# Side-chain swaps in a nanobody against a nucleotidyltransferase domain

The target, a polymerase beta nucleotidyltransferase domain-containing protein: MCYTINEIKEKTVPIAREYGVKRMSLFGSYARGNANKESDVDIYIEKGKLKSLIRYYCFVSELEKALDCHVDVVTTGIEDKEFLDTIQSEGVLLYEEQGYGFRE

The starting nanobody (VHH): QVQLQESGGGLVQAGGSLRLSCAASAASFIILGMGWYRQAPGKERAAAAAAAPGRPPIAADSVKGRFTISRDNAKNTVYLQMNSLKPEDTAVYYCAAAVRTRGLEDYWGQGTQVTVSS

Structure prediction before any mutation:
């Protein structure tokens, strides 16, 4: 099944909130608007409180269960500037923890 | 509270096999995933394998093809089948669980010693 971005938000944001993810963005074919029903859902995260490997693995598992498809989850630091430029150019923000990185 | 009970460690000759078990007692909590870590003498604790419902289990590259993790969700038990053991697999093996309480928490077992002799 091919989802709208709002459907992806509805299914994934509660999971990101529970796992304490700092920021979550959609990228790839769903973000570009050319996904089909064979497309993976590509998600970039800033980990926040999601620090343990087992919790990371569980997080990905819950996303795939909620979307009933393969989900590629990417996390990288600020040193991967080429990838971060890709996220900035095509990424769609799905979730951001309130108060994190936006404090005035 | 969650308690993790490891068993199955011991001494084995190189090329041999062991099966580790870890049972979680958590009647009022939901266990989201379980895994195994190991700590060799003089090294930091490192992940070996993890399993969660609805997703294929994973194993670290250093043990891929030799170690297989499996889970019995009904019993909240995870198993680590270790085949083709090498002396470098000698370590304390720790069971760990990600648990939903009021938030997400990790719990650890006491560890079980695995010693692989040449």
């Amino acid at each position: 099944m091919c989802y709208t971005i709002n459907e992806i938000k509805e299914k994934t944001v509660p999971i990101a909130r529970e796992y304490g993810v700092k920021r979550m963005s959609l990228f790839g074919s769903y973000a570009r608007g050319n996904a089909n029903k064979e497309s993976d859902v590509d998600i970039y995260i800033e980990k926040g409180k999601l620090k343990s490997l087992i919790r990371y693995y569980c997080f990905v598992s819950e996303l795939e269960k909620a979307l009933d498809c393969h989900v590629d989850v990417v996390t990288t630091g600020i040193e991967d500037k080429e990838f971060l430029d890709t996220i900035q150019s095509e990424g769609v923000l799905l979730y951001e923890e309130q108060g994190y990185g936006f404090r005035e | 509270q969650v308690q993790l009970q490891e068993s199955g460690g011991g001494l084995v000759q190189a090329g041999g096999s062991l099966r580790l078990s870890c049972a979680a007692s958590a009647a009022s909590f939901i266990i989201l995933g379980m895994g195994w870590y190991r700590q060799a003498p003089g090294k930091e604790r490192a992940a070996a394998a993890a399993a969660a419902p609805g997703r294929p289990p994973i194993a670290a590259d250093s043990v891929k093809g030799r170690f297989t993790i499996s889970r019995d969700n009904a019993k909240n038990t995870v198993y680590l089948q270790m085949n083709s053991l090498k002396p470098e697999d000698t370590a304390v093996y720790y069971c760990a669980a990600a648990v939903r309480t009021r938030g997400l928490e990790d719990y650890w077992g006491q560890g079980t010693q695995v010693t692989v002799s040449s």

The site centred on a target helix running through L53, I54, R55, Y57, C58, V60, S61, E62 and E64, with E18 and Y19 on another helix and G20, K49 and S52 in loops. The nanobody met it with all three CDR loops and part of its framework. Residues are numbered sequentially along each chain, not by an antibody scheme, and every swap was in the nanobody. All structures and binding effects came from evaluating computer models of the interface, not from measurement.

## Round 1: A52I

A52I in CDR2 made the modelled interaction stronger. Alanine had reached only target Y57, whereas isoleucine also lay against target I54 and C58, probably covering more of this nonpolar patch. Elsewhere, nanobody L32 met target Y19, and A98 and V99 engaged target R55, while L104 left target E18. This became the running best.

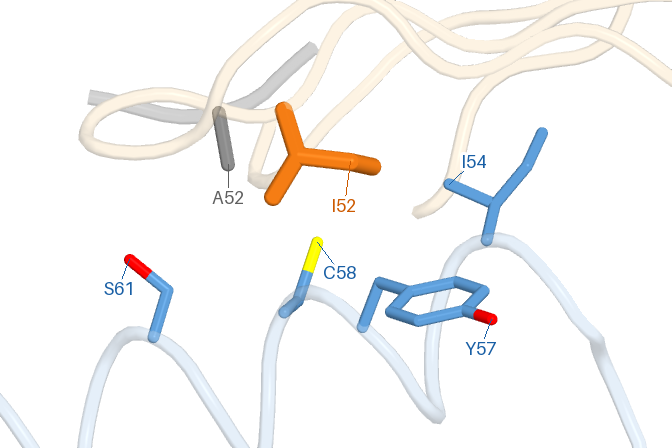
A52I beside target I54, Y57, C58 and S61, with the old side chain gray, the new one orange and target residues blue. These views use one predicted model apiece and draw its polar contacts as dashes; a bond that most other predictions lack is treated as absent in the text.

## Round 2: A50L

Adding A50L, also in CDR2, gave a better predicted binder and was kept. Alanine had made no lasting contact, but leucine reached target L53, I54 and Y57. Burying these hydrophobic side chains apparently outweighed the contacts lost between nanobody L32 and target C58, and between nanobody E105 and target R55.

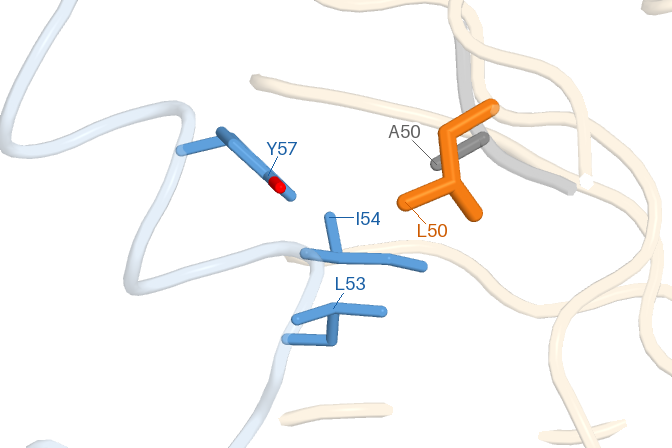
A50L with target L53, I54 and Y57.

## Round 3: A98D, R100N and L104F

With A98D, R100N and L104F in CDR3, the modelled interaction became much weaker than in the running best. D98 formed a salt bridge with target R55, but nanobody D106 lost its own. N100 gave up arginine's bridges to target E18 and E62. F104 added contacts with target G20, K49 and R55. The lost charge pairs were a plausible cause, though no swap was isolated.

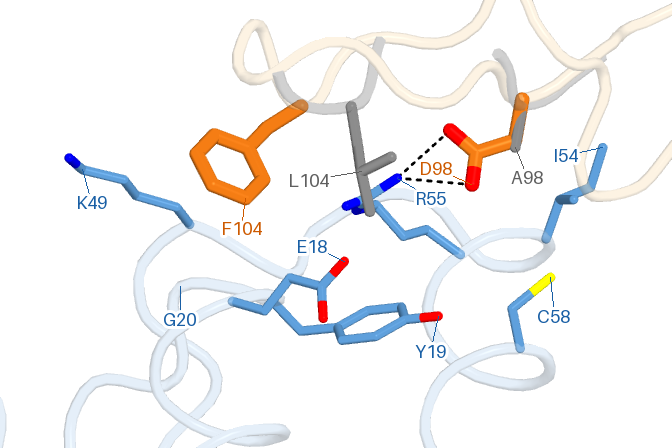
L104F and A98D near target Y19, K49, I54 and R55, with the old binder laid onto the new pose.

## Round 4: D106V

D106V alone produced a far poorer predicted binder. This CDR3 aspartate had hydrogen-bonded to target S52 and paired with the positive charge of target R55. Valine could do neither and simply rested against target I54 and R55. Despite some new contacts elsewhere, nonpolar packing seemed a poor substitute for those polar bonds.

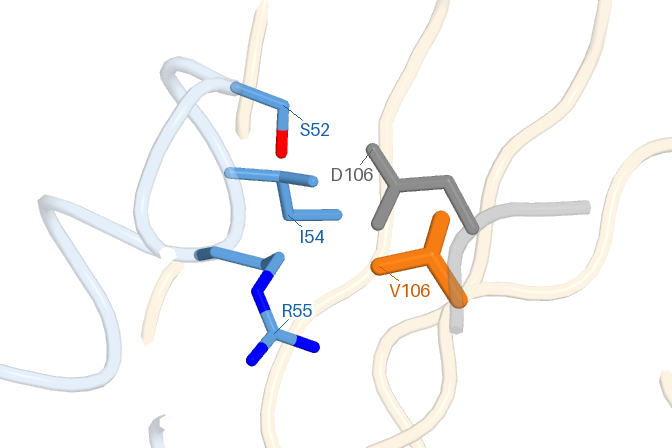
D106V with target S52, I54 and R55.

## Round 5: L50T, R55K and R100T

Together, L50T, R55K and R100T weakened the modelled interaction. In CDR2, T50 held target Y57 but lost L53 and I54, while K55 kept the salt bridge to target E64 but lost Y57. In CDR3, T100 had no charge to offer target E18 and E62. Each swap gave something up, so the blame could not be divided.

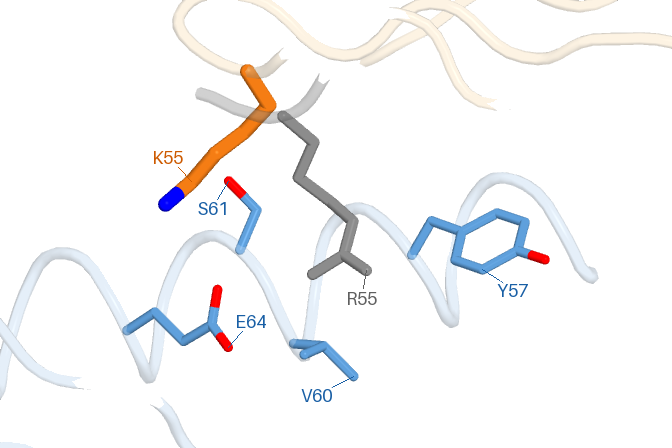
Nanobody R55K with target Y57, V60, S61 and E64.

## Round 6: L50V, P53S and D106N

The combination of L50V, P53S and D106N was a much poorer predicted binder, and the complex could not be modelled reliably. The swaps shortened the leucine covering target L53, I54 and Y57, replaced a rigid proline whose backbone bonded to target S61, and removed the charge facing target R55. Any of these could have contributed.

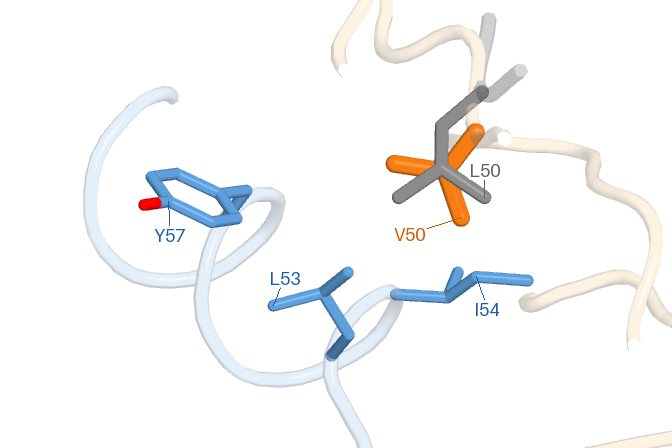
L50V with target L53, I54 and Y57.

## Round 7: I58V

I58V in CDR2 left the modelled interaction about the same. Valine touched target Y57 as isoleucine had, suggesting that the extra carbon added little. The running best kept I58.

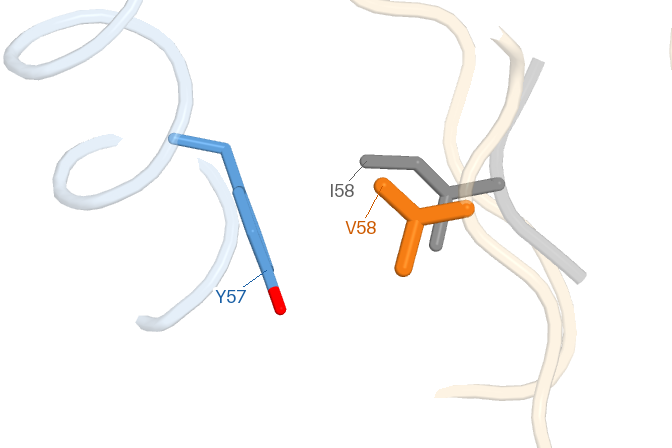
Nanobody I58V beside target Y57.

## Round 8: L32G, I52V and D106E

Predicted binding fell sharply with L32G, I52V and D106E. Glycine in CDR1 lost leucine's contact with target Y19 and only grazed C58, while V52 no longer reached target I54. E106 kept the hydrogen bond to target S52 but made no salt bridge with target R55. Keeping the negative charge had not preserved the pairing, perhaps because glutamate was too long.

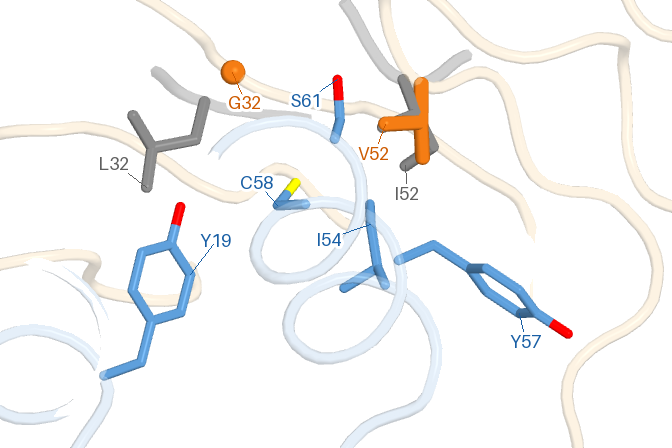
I52V and L32G with target Y19, I54, Y57, C58 and S61.

## Round 9: D106G

D106G made a poorer predicted binder. Glycine lost the bonds to target S52 and R55 and merely brushed the arginine. Since it added no bulk, the result suggested that aspartate's polar bonds were valuable in themselves. Valine had cost more, possibly because it also crowded the site.

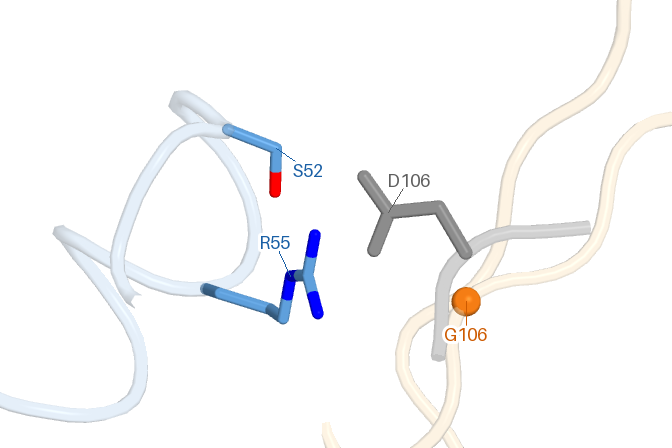
D106G with target S52 and R55.

## Round 10: I52V

On its own, I52V made no appreciable difference to the modelled interaction, and I52 stayed. Valine lost target I54 but retained Y57 and C58, which apparently sufficed. This pointed to L32G, D106E or the combination of swaps as the source of the drop in round 8.

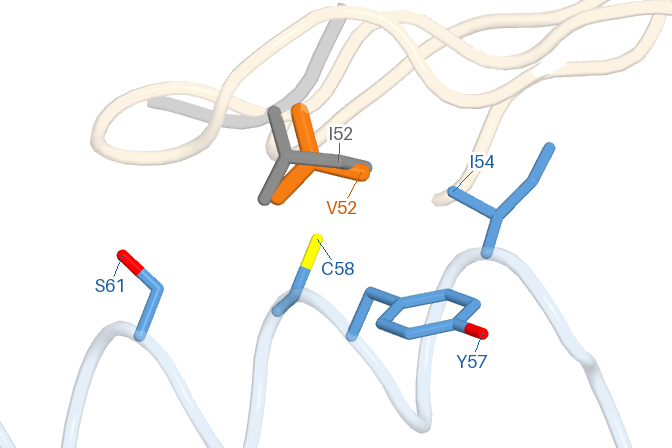
I52V with target I54, Y57, C58 and S61.

## Round 11: A98V

The A98V variant was about as good a predicted binder as the running best. Valine in this CDR3 position lay against target I54 and R55, just as alanine had. There seemed to be room for a little more bulk but no reward for it, and A98 remained.

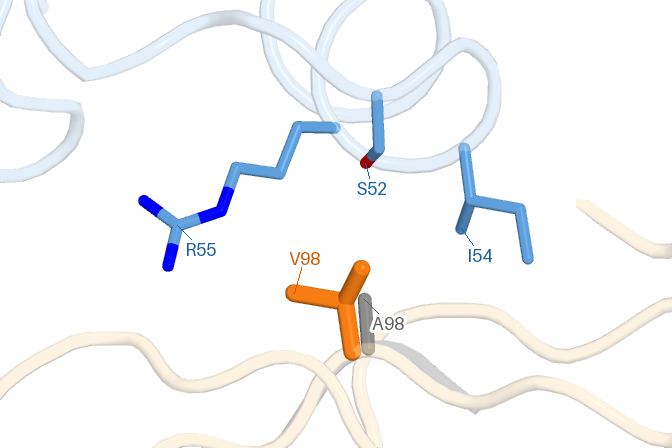
A98V with target S52, I54 and R55.

## Round 12: I30S, M34W and T101G

I30S and M34W in CDR1, with T101G in CDR3, strengthened the modelled interaction, and all three entered the running best. The contacts did not explain the gain. Positions 30 and 101 had no persistent target partner before or after, W34 only skimmed target I54 as methionine had, and nanobody L50 lost touch with I54. An effect on loop shape was possible, but no single swap could be credited.

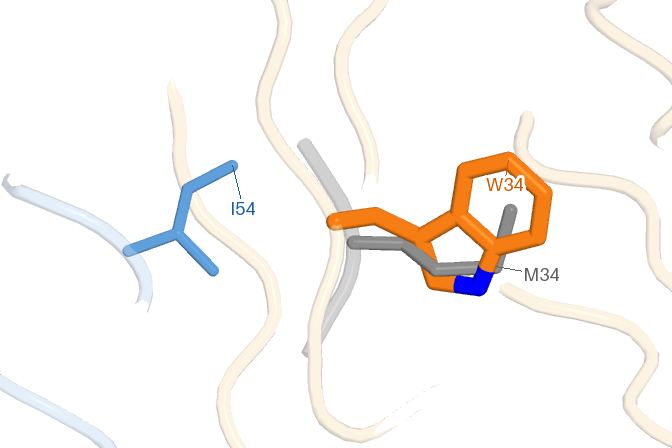
M34W near target I54.

## Round 13: L50M, I58F and L104F

Swapping in L50M, I58F and L104F left predicted binding essentially level, so none was kept. M50 reached target I54 as well as L53 and Y57, and F104 added target G20 to leucine's contacts, but F58 lost target Y57. Gains and losses may have cancelled, or each may have been minor.

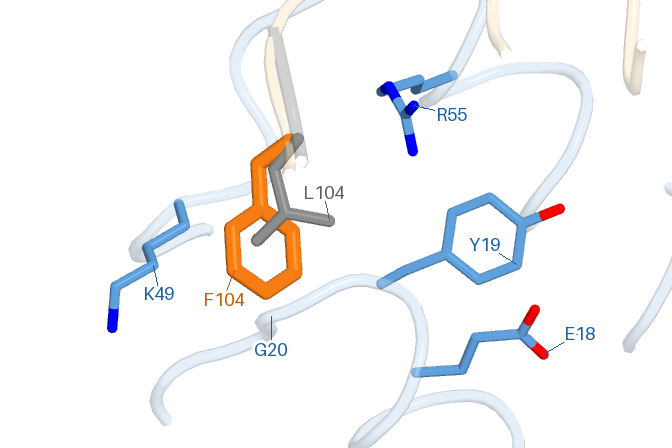
L104F with target E18, Y19, G20, K49 and R55.

## Round 14: G33D, I52H and G103Y

G33D, I52H and G103Y weakened the modelled interaction greatly and left no trustworthy binding pose. In CDR1, G33 had sat just against target I54 and C58, and in CDR3 the backbone of G103 had bonded to target R55. Enlarging either glycine could have caused crowding, while D33 and H52 brought polar groups to a nonpolar patch. These effects could not be separated.

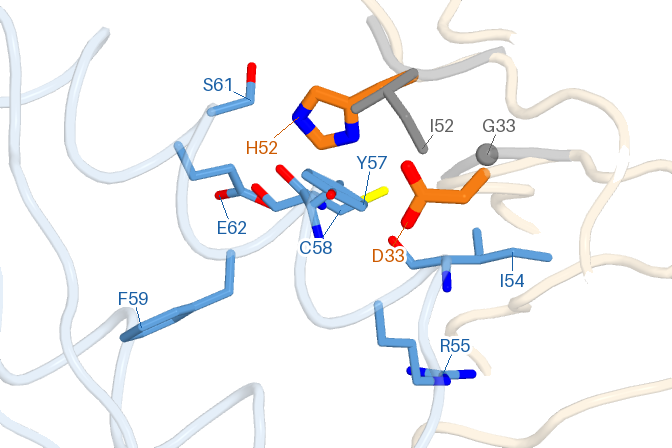
I52H and G33D near target I54, Y57 and C58, with the variant laid onto the earlier design's pose.

## Round 15: G35K

G35K in CDR1 yielded a far poorer predicted binder. Glycine had only lightly touched target I54. Lysine pressed against it, and the hydrogen bond to target S61 passed from the backbone of nanobody P53 to nanobody R55. A long, charged side chain probably fitted badly beside the hydrophobic isoleucine.

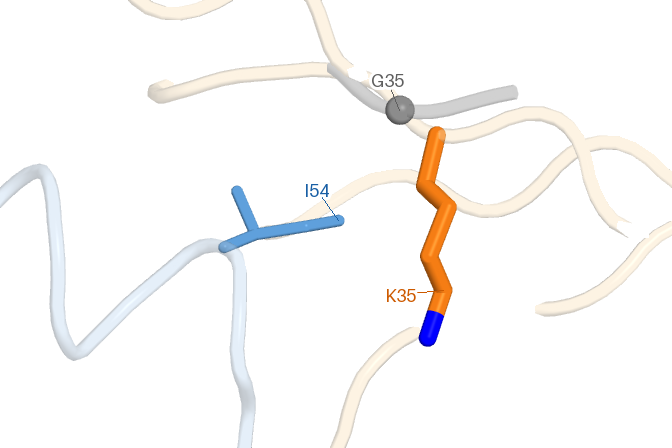
G35K beside target I54.

## Round 16: A96L

The modelled interaction was also much weaker with A96L, at the base of CDR3. Leucine turned a glancing contact with target I54 into a full one, while the backbone hydrogen bond to target R55 from nanobody G103 gave way to one from E105. Leucine suited I54 chemically, so its size was the likelier problem.

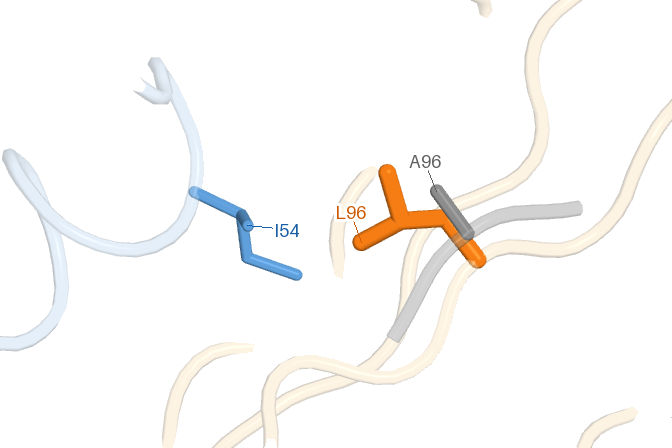
A96L beside target I54.

## Round 17: G33Q

G33Q by itself made a much poorer predicted binder, with no dependable model of the complex. Glycine had allowed target I54 and C58 to come close to the CDR1 backbone. Glutamine may have been too large for that space, too polar, or both.

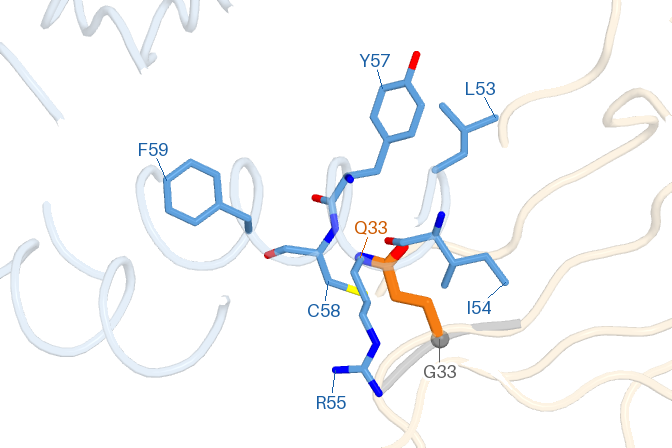
G33Q near target I54, Y57 and C58, with the variant laid onto the earlier design's pose.

## Round 18: A97R

With A97R in CDR3, predicted binding dropped steeply and the pose became uncertain. Alanine had sat at the edge of target I54. Arginine presumably brought too much bulk, along with a positive charge near target R55, though there were no reliable new contacts to confirm this.

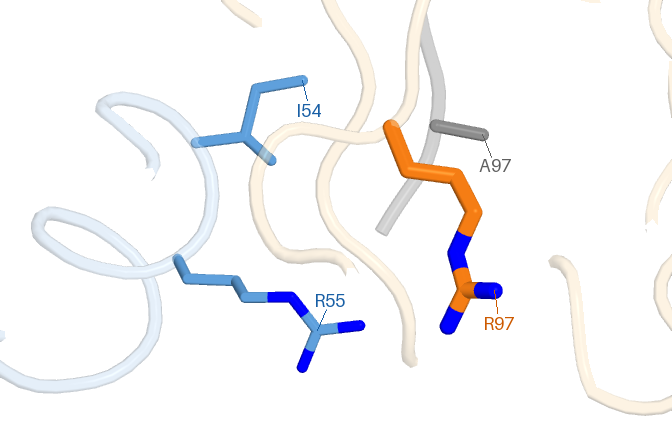
A97R near target I54 and R55, with the variant laid onto the earlier design's pose.

## Round 19: G33I

G33I left the modelled interaction far weaker. Where glycine had made only faint contact, isoleucine met target I54, Y57 and C58, but nanobody I52 lost I54 and C58, and L32 shifted from target Y19 to C58. Charged, polar and hydrophobic replacements had all fared badly here, suggesting that the position had no room for a sizeable side chain.

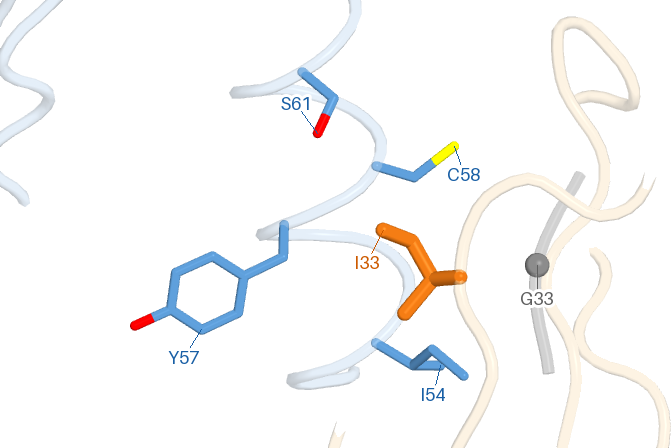
G33I with target I54, Y57, C58 and S61.

## The resulting design

The best design overall came from round 12 and carried I30S, M34W, A50L, A52I and T101G. It was a far better predicted binder than the start, with a confidently modelled interface.

Its sequence: QVQLQESGGGLVQAGGSLRLSCAASAASFSILGWGWYRQAPGKERAAAALAIPGRPPIAADSVKGRFTISRDNAKNTVYLQMNSLKPEDTAVYYCAAAVRGRGLEDYWGQGTQVTVSS

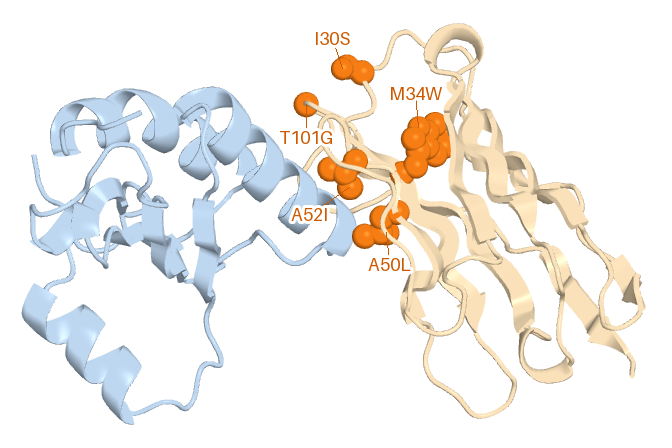
The whole final complex, with the target pale blue, the nanobody pale orange and side chains that differ from the start as orange spheres.

## What this target wants from a binder

The predictions favor medium-sized hydrophobic side chains at nanobody positions 50 and 52, covering target L53, I54, Y57 and C58. Leucine at 50 and isoleucine at 52 each improved on alanine, and valine served about equally at 52. Nanobody Y37, I58 and A98 completed this patch, while L32 and L104 covered target Y19.

Around the patch, the predictions favor matched charges. The clearest case was aspartate at nanobody 106, bonding to target S52 and R55. Nanobody R100 paired with target E18 and E62, and nanobody R55 with target E64, although neither arginine was changed alone. Backbone hydrogen bonds linked nanobody P53 to target S61, and V99, G103 and L104 to target R55.

Close to target I54, the predictions favor staying small, with glycine at nanobody 33 and 35 and alanine at 96 and 97. Avoid bulk or charge at those positions, even where it adds contacts, and avoid trading salt bridges for extra packing.